# Nanobody side-chain swaps against a PrcB C-terminal domain-containing protein

The target is a PrcB C-terminal domain-containing protein from Alphaproteobacteria.

Target sequence: MASCPHVSRDWQAWISAMPGPDAKRTLHITGMVDMPTPGYSVKLVGGPADRMQPPGLRFQLEATPPDGMVTQVITSAEVNYSEPTPYPQVREIMISCGDRPLATITEVPVAQ

Starting nanobody, numbered sequentially along its chain: QVQLVESGGGLVQAGGSLRLSCGASGTIDSYFRIGWYRQASGKQRELVASILNNGHSTYADSVKGRFTISRDNAKNTVYLQMNSLKPEDTAVYYCKAYVEDPDDVPSYWGQGTQVTVSS

Predicted starting complex, target first:
Amino acid sequence: MASCPHVSRDWQAWISAMPGPDAKRTLHITGMVDMPTPGYSVKLVGGPADRMQPPGLRFQLEATPPDGMVTQVITSAEVNYSEPTPYPQVREIMISCGDRPLATITEVPVAQ
Amino acid sequence: QVQLVESGGGLVQAGGSLRLSCGASGTIDSYFRIGWYRQASGKQRELVASILNNGHSTYADSVKGRFTISRDNAKNTVYLQMNSLKPEDTAVYYCKAYVEDPDDVPSYWGQGTQVTVSS
Repeated sequence: MASCPHVSRDWQAWISAMPGPDAKRTLHITGMVDMPTPGYSVKLVGGPADRMQPPGLRFQLEATPPDGMVTQVITSAEVNYSEPTPYPQVREIMISCGDRPLATITEVPVAQ
Repeated sequence: QVQLVESGGGLVQAGGSLRLSCGASGTIDSYFRIGWYRQASGKQRELVASILNNGHSTYADSVKGRFTISRDNAKNTVYLQMNSLKPEDTAVYYCKAYVEDPDDVPSYWGQGTQVTVSS
């Protein structure tokens, strides 16, 4: 059963476009989420696009609790996403955990 | 393996200025984003500012207008100019670099440099 954070911060996204024979675009998303204990594993899943141009993308945070007993201390966990993308530009990124919206990233610059 | 080294921290009076430097070992041509983060005692680490390789920069609301991030590619260095410092800016400051590597680790942290702002 996934546990969803109430607090997140420091969300950033960008598209890297590497020159050369590997000329490809990679979508990067980073952020921090506050989890109830240390030891959570967090990742972003999804990326379906809406029909606008440039598209907005939707992602779900999946949080997996630690296996054993851990200290009950709120702990920030890093969220990192790095995957190939067909999109030269993205208008925004919407991040949710279940029904809970966490963030909307409205600037997704392209870095070269 | 990339190593990041922060420098420029220290003790300064409120209202003063400091410039932090984040130097990288090796070539930084593949560094697409470099960010400064800070962690005050008893708090979680938070983003302060970041800069892309094309100069696009972002800032936390708490530092807008007071801090400036900049990049000198010839020196493989990213700077954080901190003006109008306040006691709440007291923290360990870390730089973090995102490196495009098709096979491997996307980011690296520095060791941190202490900034202390006295009232």

All structures and outcomes here are computed predictions, untested by experiment.

## Round 1: R33Y

What does R33Y, in the nanobody's CDR1 loop, do to the starting design?

Result: Predicted binding is essentially unchanged, so the starting design remains the current lead. Like arginine, tyrosine hydrogen-bonds to the target's Gln12 and lies against Gln12 and Trp14, apparently filling the same role.

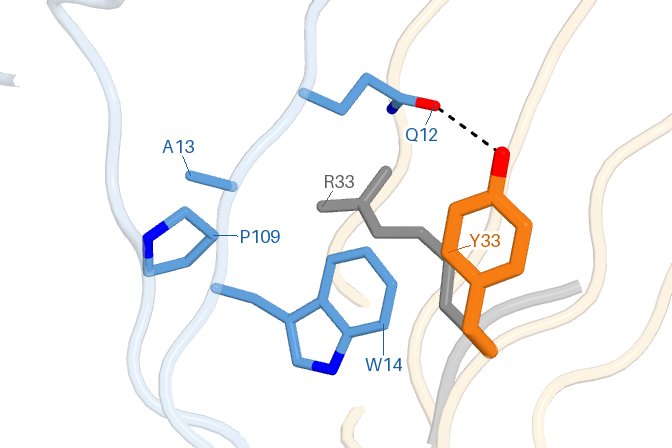
R33Y beside target Gln12 and Trp14, with the old side chain in gray, the new one in orange and target residues in blue. Dashes in these pictures mark polar contacts in a single prediction; some don't hold up in repeat predictions, and the text doesn't count them.

## Round 2: R33Y and Y98F

What if R33Y is paired with Y98F in CDR3?

Result: The pair is predicted to boost binding and becomes the current lead. Since R33Y alone is neutral, Y98F appears to make the difference. Phe98 keeps the ring's contacts with target Trp14 and Thr30 and adds Asn80, while the nanobody's Lys96 gains a hydrogen bond to Thr30. Removing the hydroxyl may let both side chains settle better against these strands.

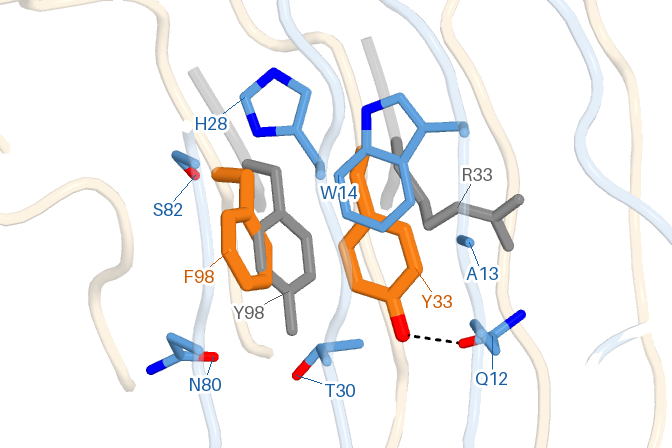
Y98F and R33Y with target Gln12, Trp14, Thr30 and Asn80.

## Round 3: K96N

How does the current lead respond to K96N in CDR3?

Result: Predicted binding is far weaker, and the swap is dropped. Lys96 forms a salt bridge with target Glu78 and hydrogen-bonds to Thr30 and Asn80. Asparagine is shorter and uncharged, so it probably cannot sustain this network. No reliable placement on the target emerges.

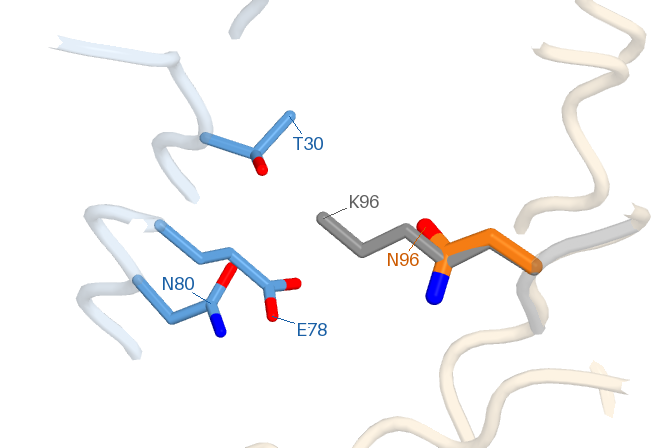
K96N laid onto the earlier design's pose, near target Thr30, Glu78 and Asn80.

## Round 4: L52I

What happens with L52I in CDR2?

Result: This is a large predicted loss, so Leu52 stays. Leucine nestles against target Trp14, Pro109 and Ala111. Isoleucine is equally hydrophobic but branches nearer the backbone, which may spoil the fit, although the modelled complex is too uncertain to show how.

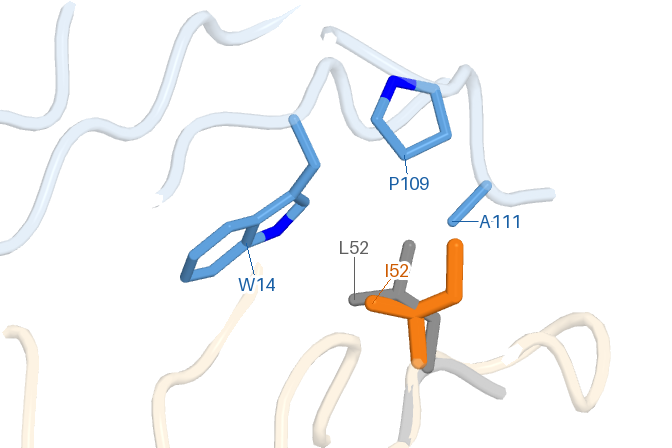
L52I overlaid on the earlier design's pose, with target Trp14, Pro109 and Ala111.

## Round 5: L52I and H56F

And if L52I comes with H56F, also in CDR2?

Result: The variant is expected to be a much weaker binder and is set aside. His56 rests on target Pro109, but no dependable pose shows what phenylalanine does there. L52I alone gives a similar outcome, so H56F cannot be judged.

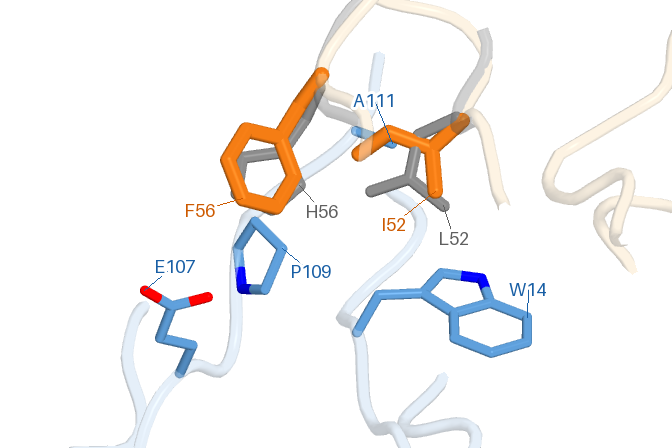
L52I and H56F placed on the earlier design's pose, near target Trp14, Glu107, Pro109 and Ala111.

## Round 6: F32L and H56W

What comes of combining F32L in CDR1 with H56W in CDR2?

Result: Together they are predicted to destabilize the complex severely, and neither is kept. In the current lead, Phe32 touches target Ser16 and His56 touches Pro109. The variant's position on the target is unresolved. Tryptophan's bulk might be responsible, but so might the leucine.

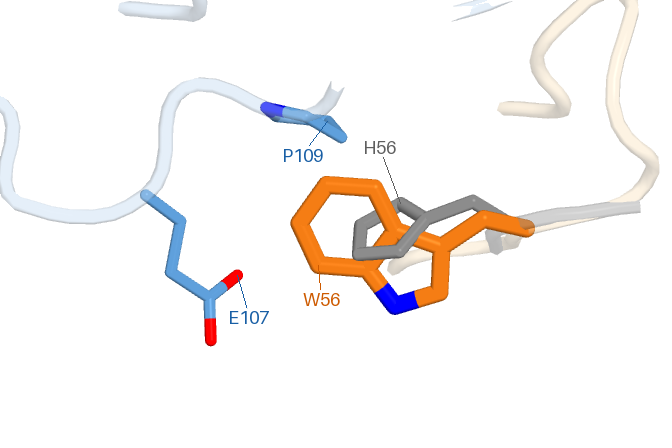
H56W superimposed on the earlier design's pose, beside target Glu107 and Pro109.

## Round 7: F32V

How does F32V in CDR1 fare?

Result: Predicted binding is stronger, making this the current lead. Valine touches target Ser16 just as phenylalanine does, so the contacts do not explain the gain. They do suggest that a large ring is unnecessary here.

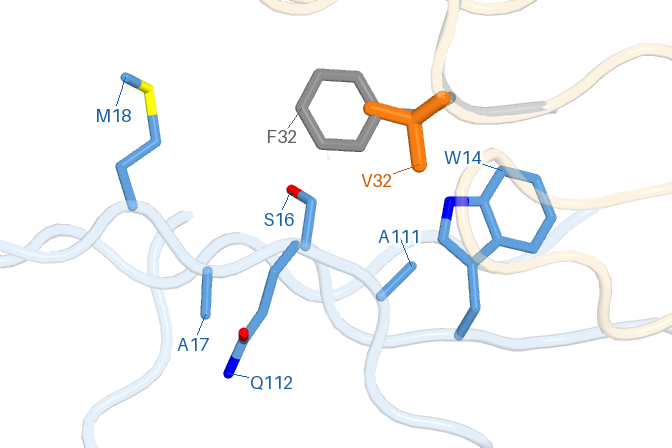
F32V with target Ser16 and nearby Trp14, Met18 and Ala111.

## Round 8: E100L

What is the effect of E100L in CDR3?

Result: The swap is predicted to diminish binding sharply and is discarded. Glu100 hydrogen-bonds to target Ser16, which leucine's hydrocarbon side chain cannot do. Losing that polar anchor may be why no convincing pose is found.

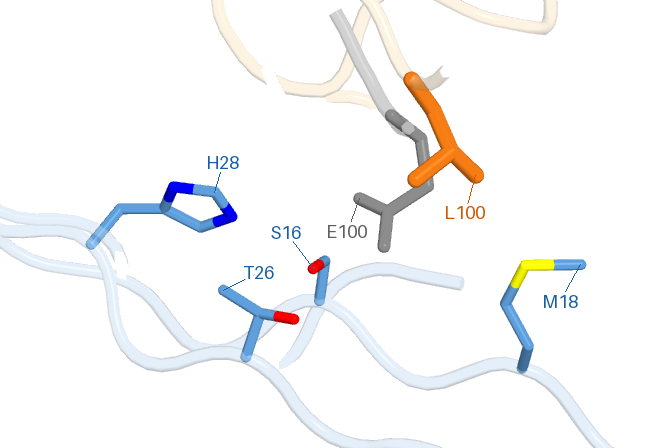
E100L laid onto the earlier design's pose, near target Ser16, Thr26 and His28.

## Round 9: Y33Q and N54T

What about Y33Q in CDR1 alongside N54T in CDR2?

Result: The pair brings a predicted loss, and the current lead stands. Gln33 keeps the hydrogen bond to target Gln12 and the contact with Trp14, but no longer packs against Gln12. Thr54 still touches target Ala111 and adds Gln112, yet lacks asparagine's hydrogen bond to the Val110 backbone. Either change could be costly.

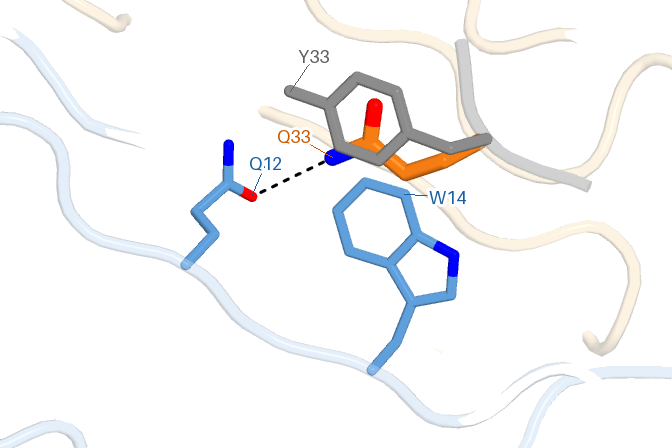
Y33Q beside target Gln12 and Trp14.

## Round 10: Y33L and P102Y

How do Y33L in CDR1 and P102Y in CDR3 perform together?

Result: Predicted binding is much weaker, and both are dropped. Leu33 still meets target Trp14 but cannot hydrogen-bond to Gln12. The nanobody's framework Gln44 also loses its bonds to the target backbone at Ile74 and Ser76. Position 102 has no lasting target contact before or after, though replacing proline could reshape the loop.

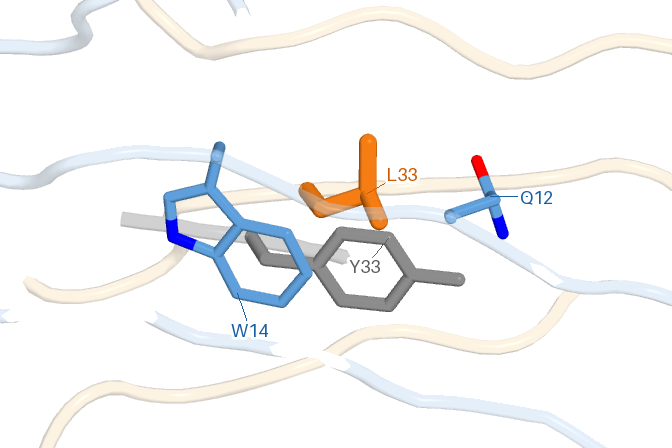
Y33L beside target Gln12 and Trp14.

## Round 11: S50T

What does S50T in CDR2 change?

Result: A large predicted loss follows, so Ser50 stays. Serine hydrogen-bonds to target Gln12, whereas threonine only grazes it. The nanobody's Tyr33 and Thr58 lose their bonds to Gln12 too, suggesting that one extra methyl group upsets the whole cluster.

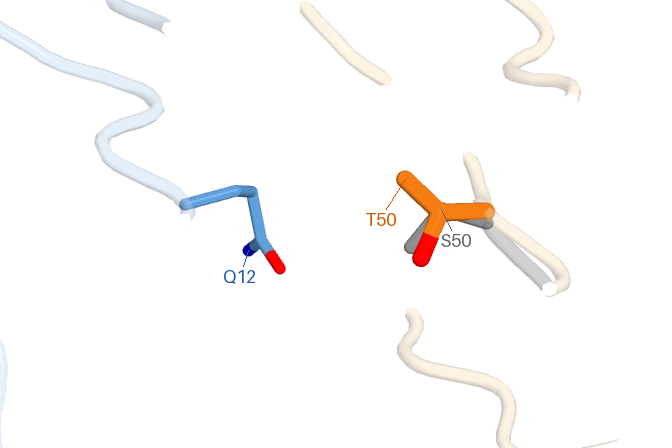
S50T next to target Gln12.

## Round 12: L52F and S107G

Where do L52F in CDR2 and S107G in CDR3 take the design?

Result: This version is expected to be a far weaker binder and is not kept. It yields no trustworthy pose. Phenylalanine may overfill leucine's place against target Trp14, Pro109 and Ala111. The nanobody's Ser107 only brushes target Glu78 and Asn80, but glycine could loosen CDR3, so the cause remains open.

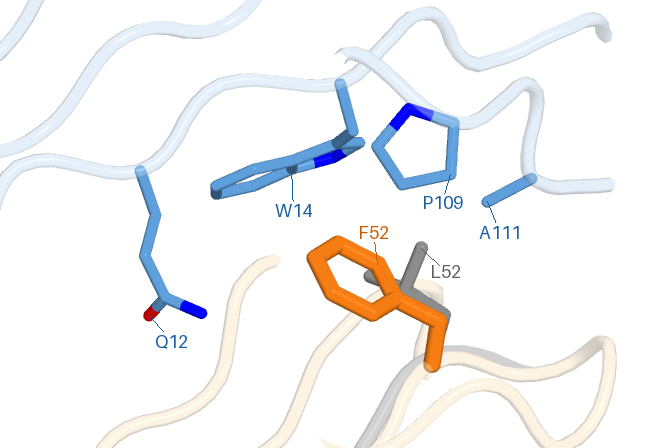
L52F among target Trp14, Pro109 and Ala111.

## Round 13: E100W and V105N

What do E100W and V105N, both in CDR3, do?

Result: They are predicted to destabilize the complex greatly, leaving the current lead in place. Tryptophan removes the carboxylate that bonds to target Ser16, while the nanobody's Val105 has no consistent target contact to lose. The resemblance to E100L points toward position 100, but the swaps are not separated and the pose is uncertain.

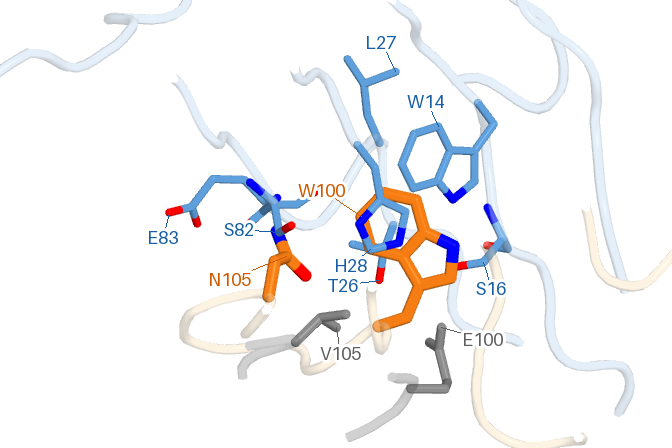
E100W and V105N overlaid on the earlier design's pose, near target Ser16, His28 and Ser82.

## Round 14: Y33K and F98R

What happens when Y33K in CDR1 joins F98R in CDR3?

Result: Predicted binding falls steeply, and neither swap is adopted. Both new side chains still touch target Trp14. Lys33 hydrogen-bonds to target Gln12 and Thr30, and Arg98 to Asn80 and Ser82. However, the nanobody's Lys96 loses its bond to Thr30, and its Thr58 loses Gln12. Extra positive charge near Lys96, or the loss of aromatic packing, may outweigh the new bonds.

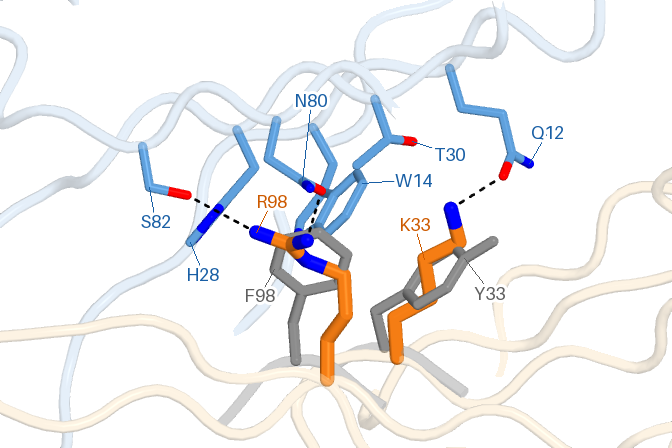
F98R and Y33K with target Gln12, Trp14, Thr30, Asn80 and Ser82.

## Round 15: H56Y and P106K

How does the design respond to H56Y in CDR2 with P106K in CDR3?

Result: The pair is predicted to stabilize the complex and becomes the current lead. Tyr56 keeps histidine's contact with target Pro109 and adds a hydrogen bond to Glu107, a good partner for its hydroxyl. Neither proline nor lysine at 106 steadily touches the target, but neighboring Val105 now reaches target Ser82, so either swap may contribute.

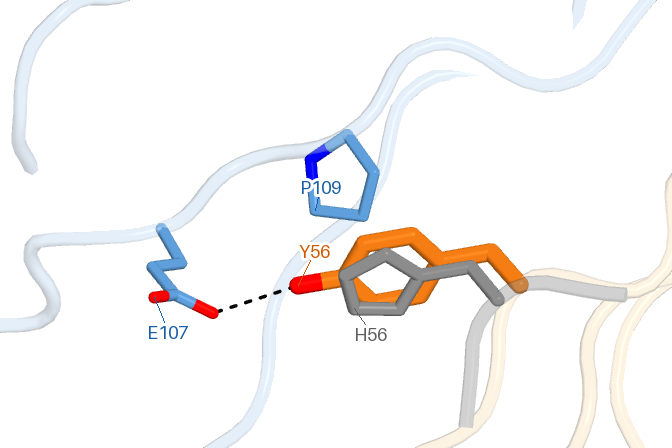
H56Y beside target Glu107 and Pro109.

## Round 16: Y33R

What does Y33R, restoring the original CDR1 residue, do now?

Result: It is predicted to diminish binding greatly, so Tyr33 stays. Arginine makes the same contacts with target Gln12 and Trp14, but elsewhere the nanobody's Val32, Asn54 and Thr58 lose contacts with Ser16, Ala111 and Gln12, respectively. An exchange that is neutral in round 1 seems to matter once other positions have changed.

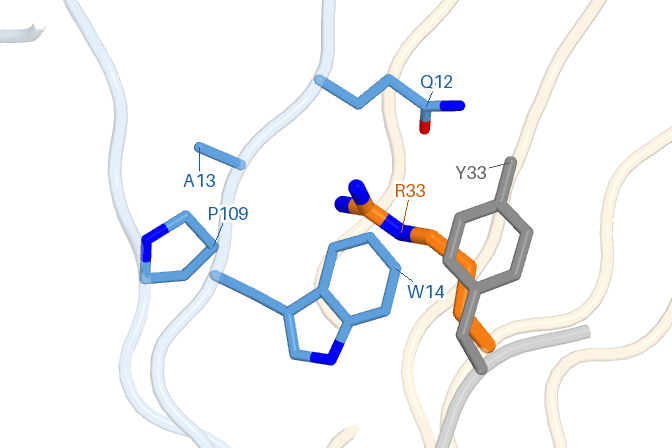
Y33R near target Gln12, Trp14 and Pro109.

## Round 17: V32P and Y33R

And if Y33R is accompanied by V32P next door?

Result: Predicted binding is far weaker than for the current lead, and both are dropped. Pro32 touches target Trp14 instead of Ser16. Arg33 retains the Gln12 and Trp14 contacts, but the nanobody's Lys96 loses its bonds to target Thr30 and Asn80. Y33R alone gives a large predicted loss, so proline's share is unclear.

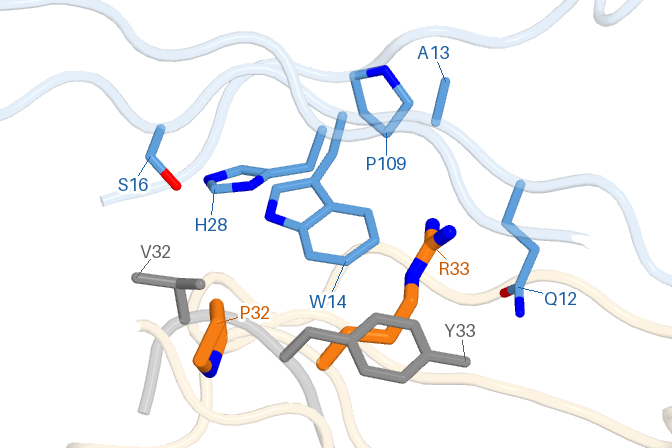
Y33R and V32P with target Gln12, Trp14 and Ser16.

## The final design

The best design is the lead from round 15, carrying F32V, R33Y, H56Y, Y98F and P106K. It has a confidently modelled interface and is expected to be a much stronger binder than the starting nanobody.

Final sequence: QVQLVESGGGLVQAGGSLRLSCGASGTIDSYVYIGWYRQASGKQRELVASILNNGYSTYADSVKGRFTISRDNAKNTVYLQMNSLKPEDTAVYYCKAFVEDPDDVKSYWGQGTQVTVSS

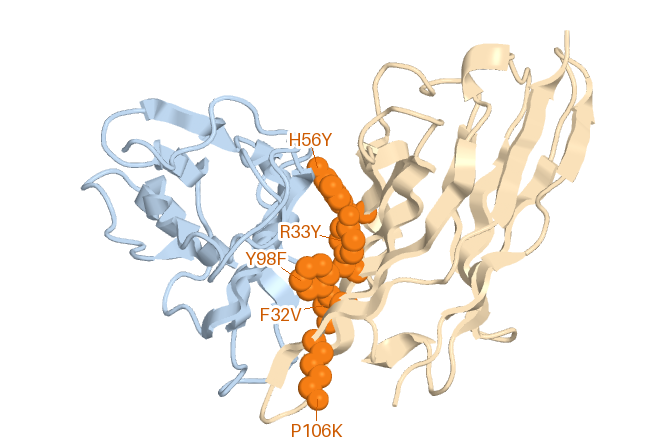
The final complex, with the target in pale blue, the nanobody in pale orange and side chains that differ from the start as orange spheres.

## What does this target want from a binder?

The predictions favor closely fitted hydrophobic side chains around target Trp14. The nanobody supplies Leu52, which also meets Pro109 and Ala111, along with Phe98 and Tyr33. At nearby position 32, valine is preferred to phenylalanine.

They also favor well-placed polar partners. Target Gln12 bonds to the nanobody's Tyr33, Ser50 and Thr58. Target Glu78, Thr30 and Asn80 suit the long, positive Lys96, while Ser16 and His28 pair with the acidic Glu100. Toward the target's C-terminus, the nanobody's Asn54 bonds to the Val110 backbone and its Tyr56 to Glu107, though neither is tested alone.

The clearest swaps to avoid are K96N, E100L, L52I, S50T and, in the improved design, Y33R. Even conservative changes can bring large predicted losses, and new hydrogen bonds may not help when established contacts are lost in exchange.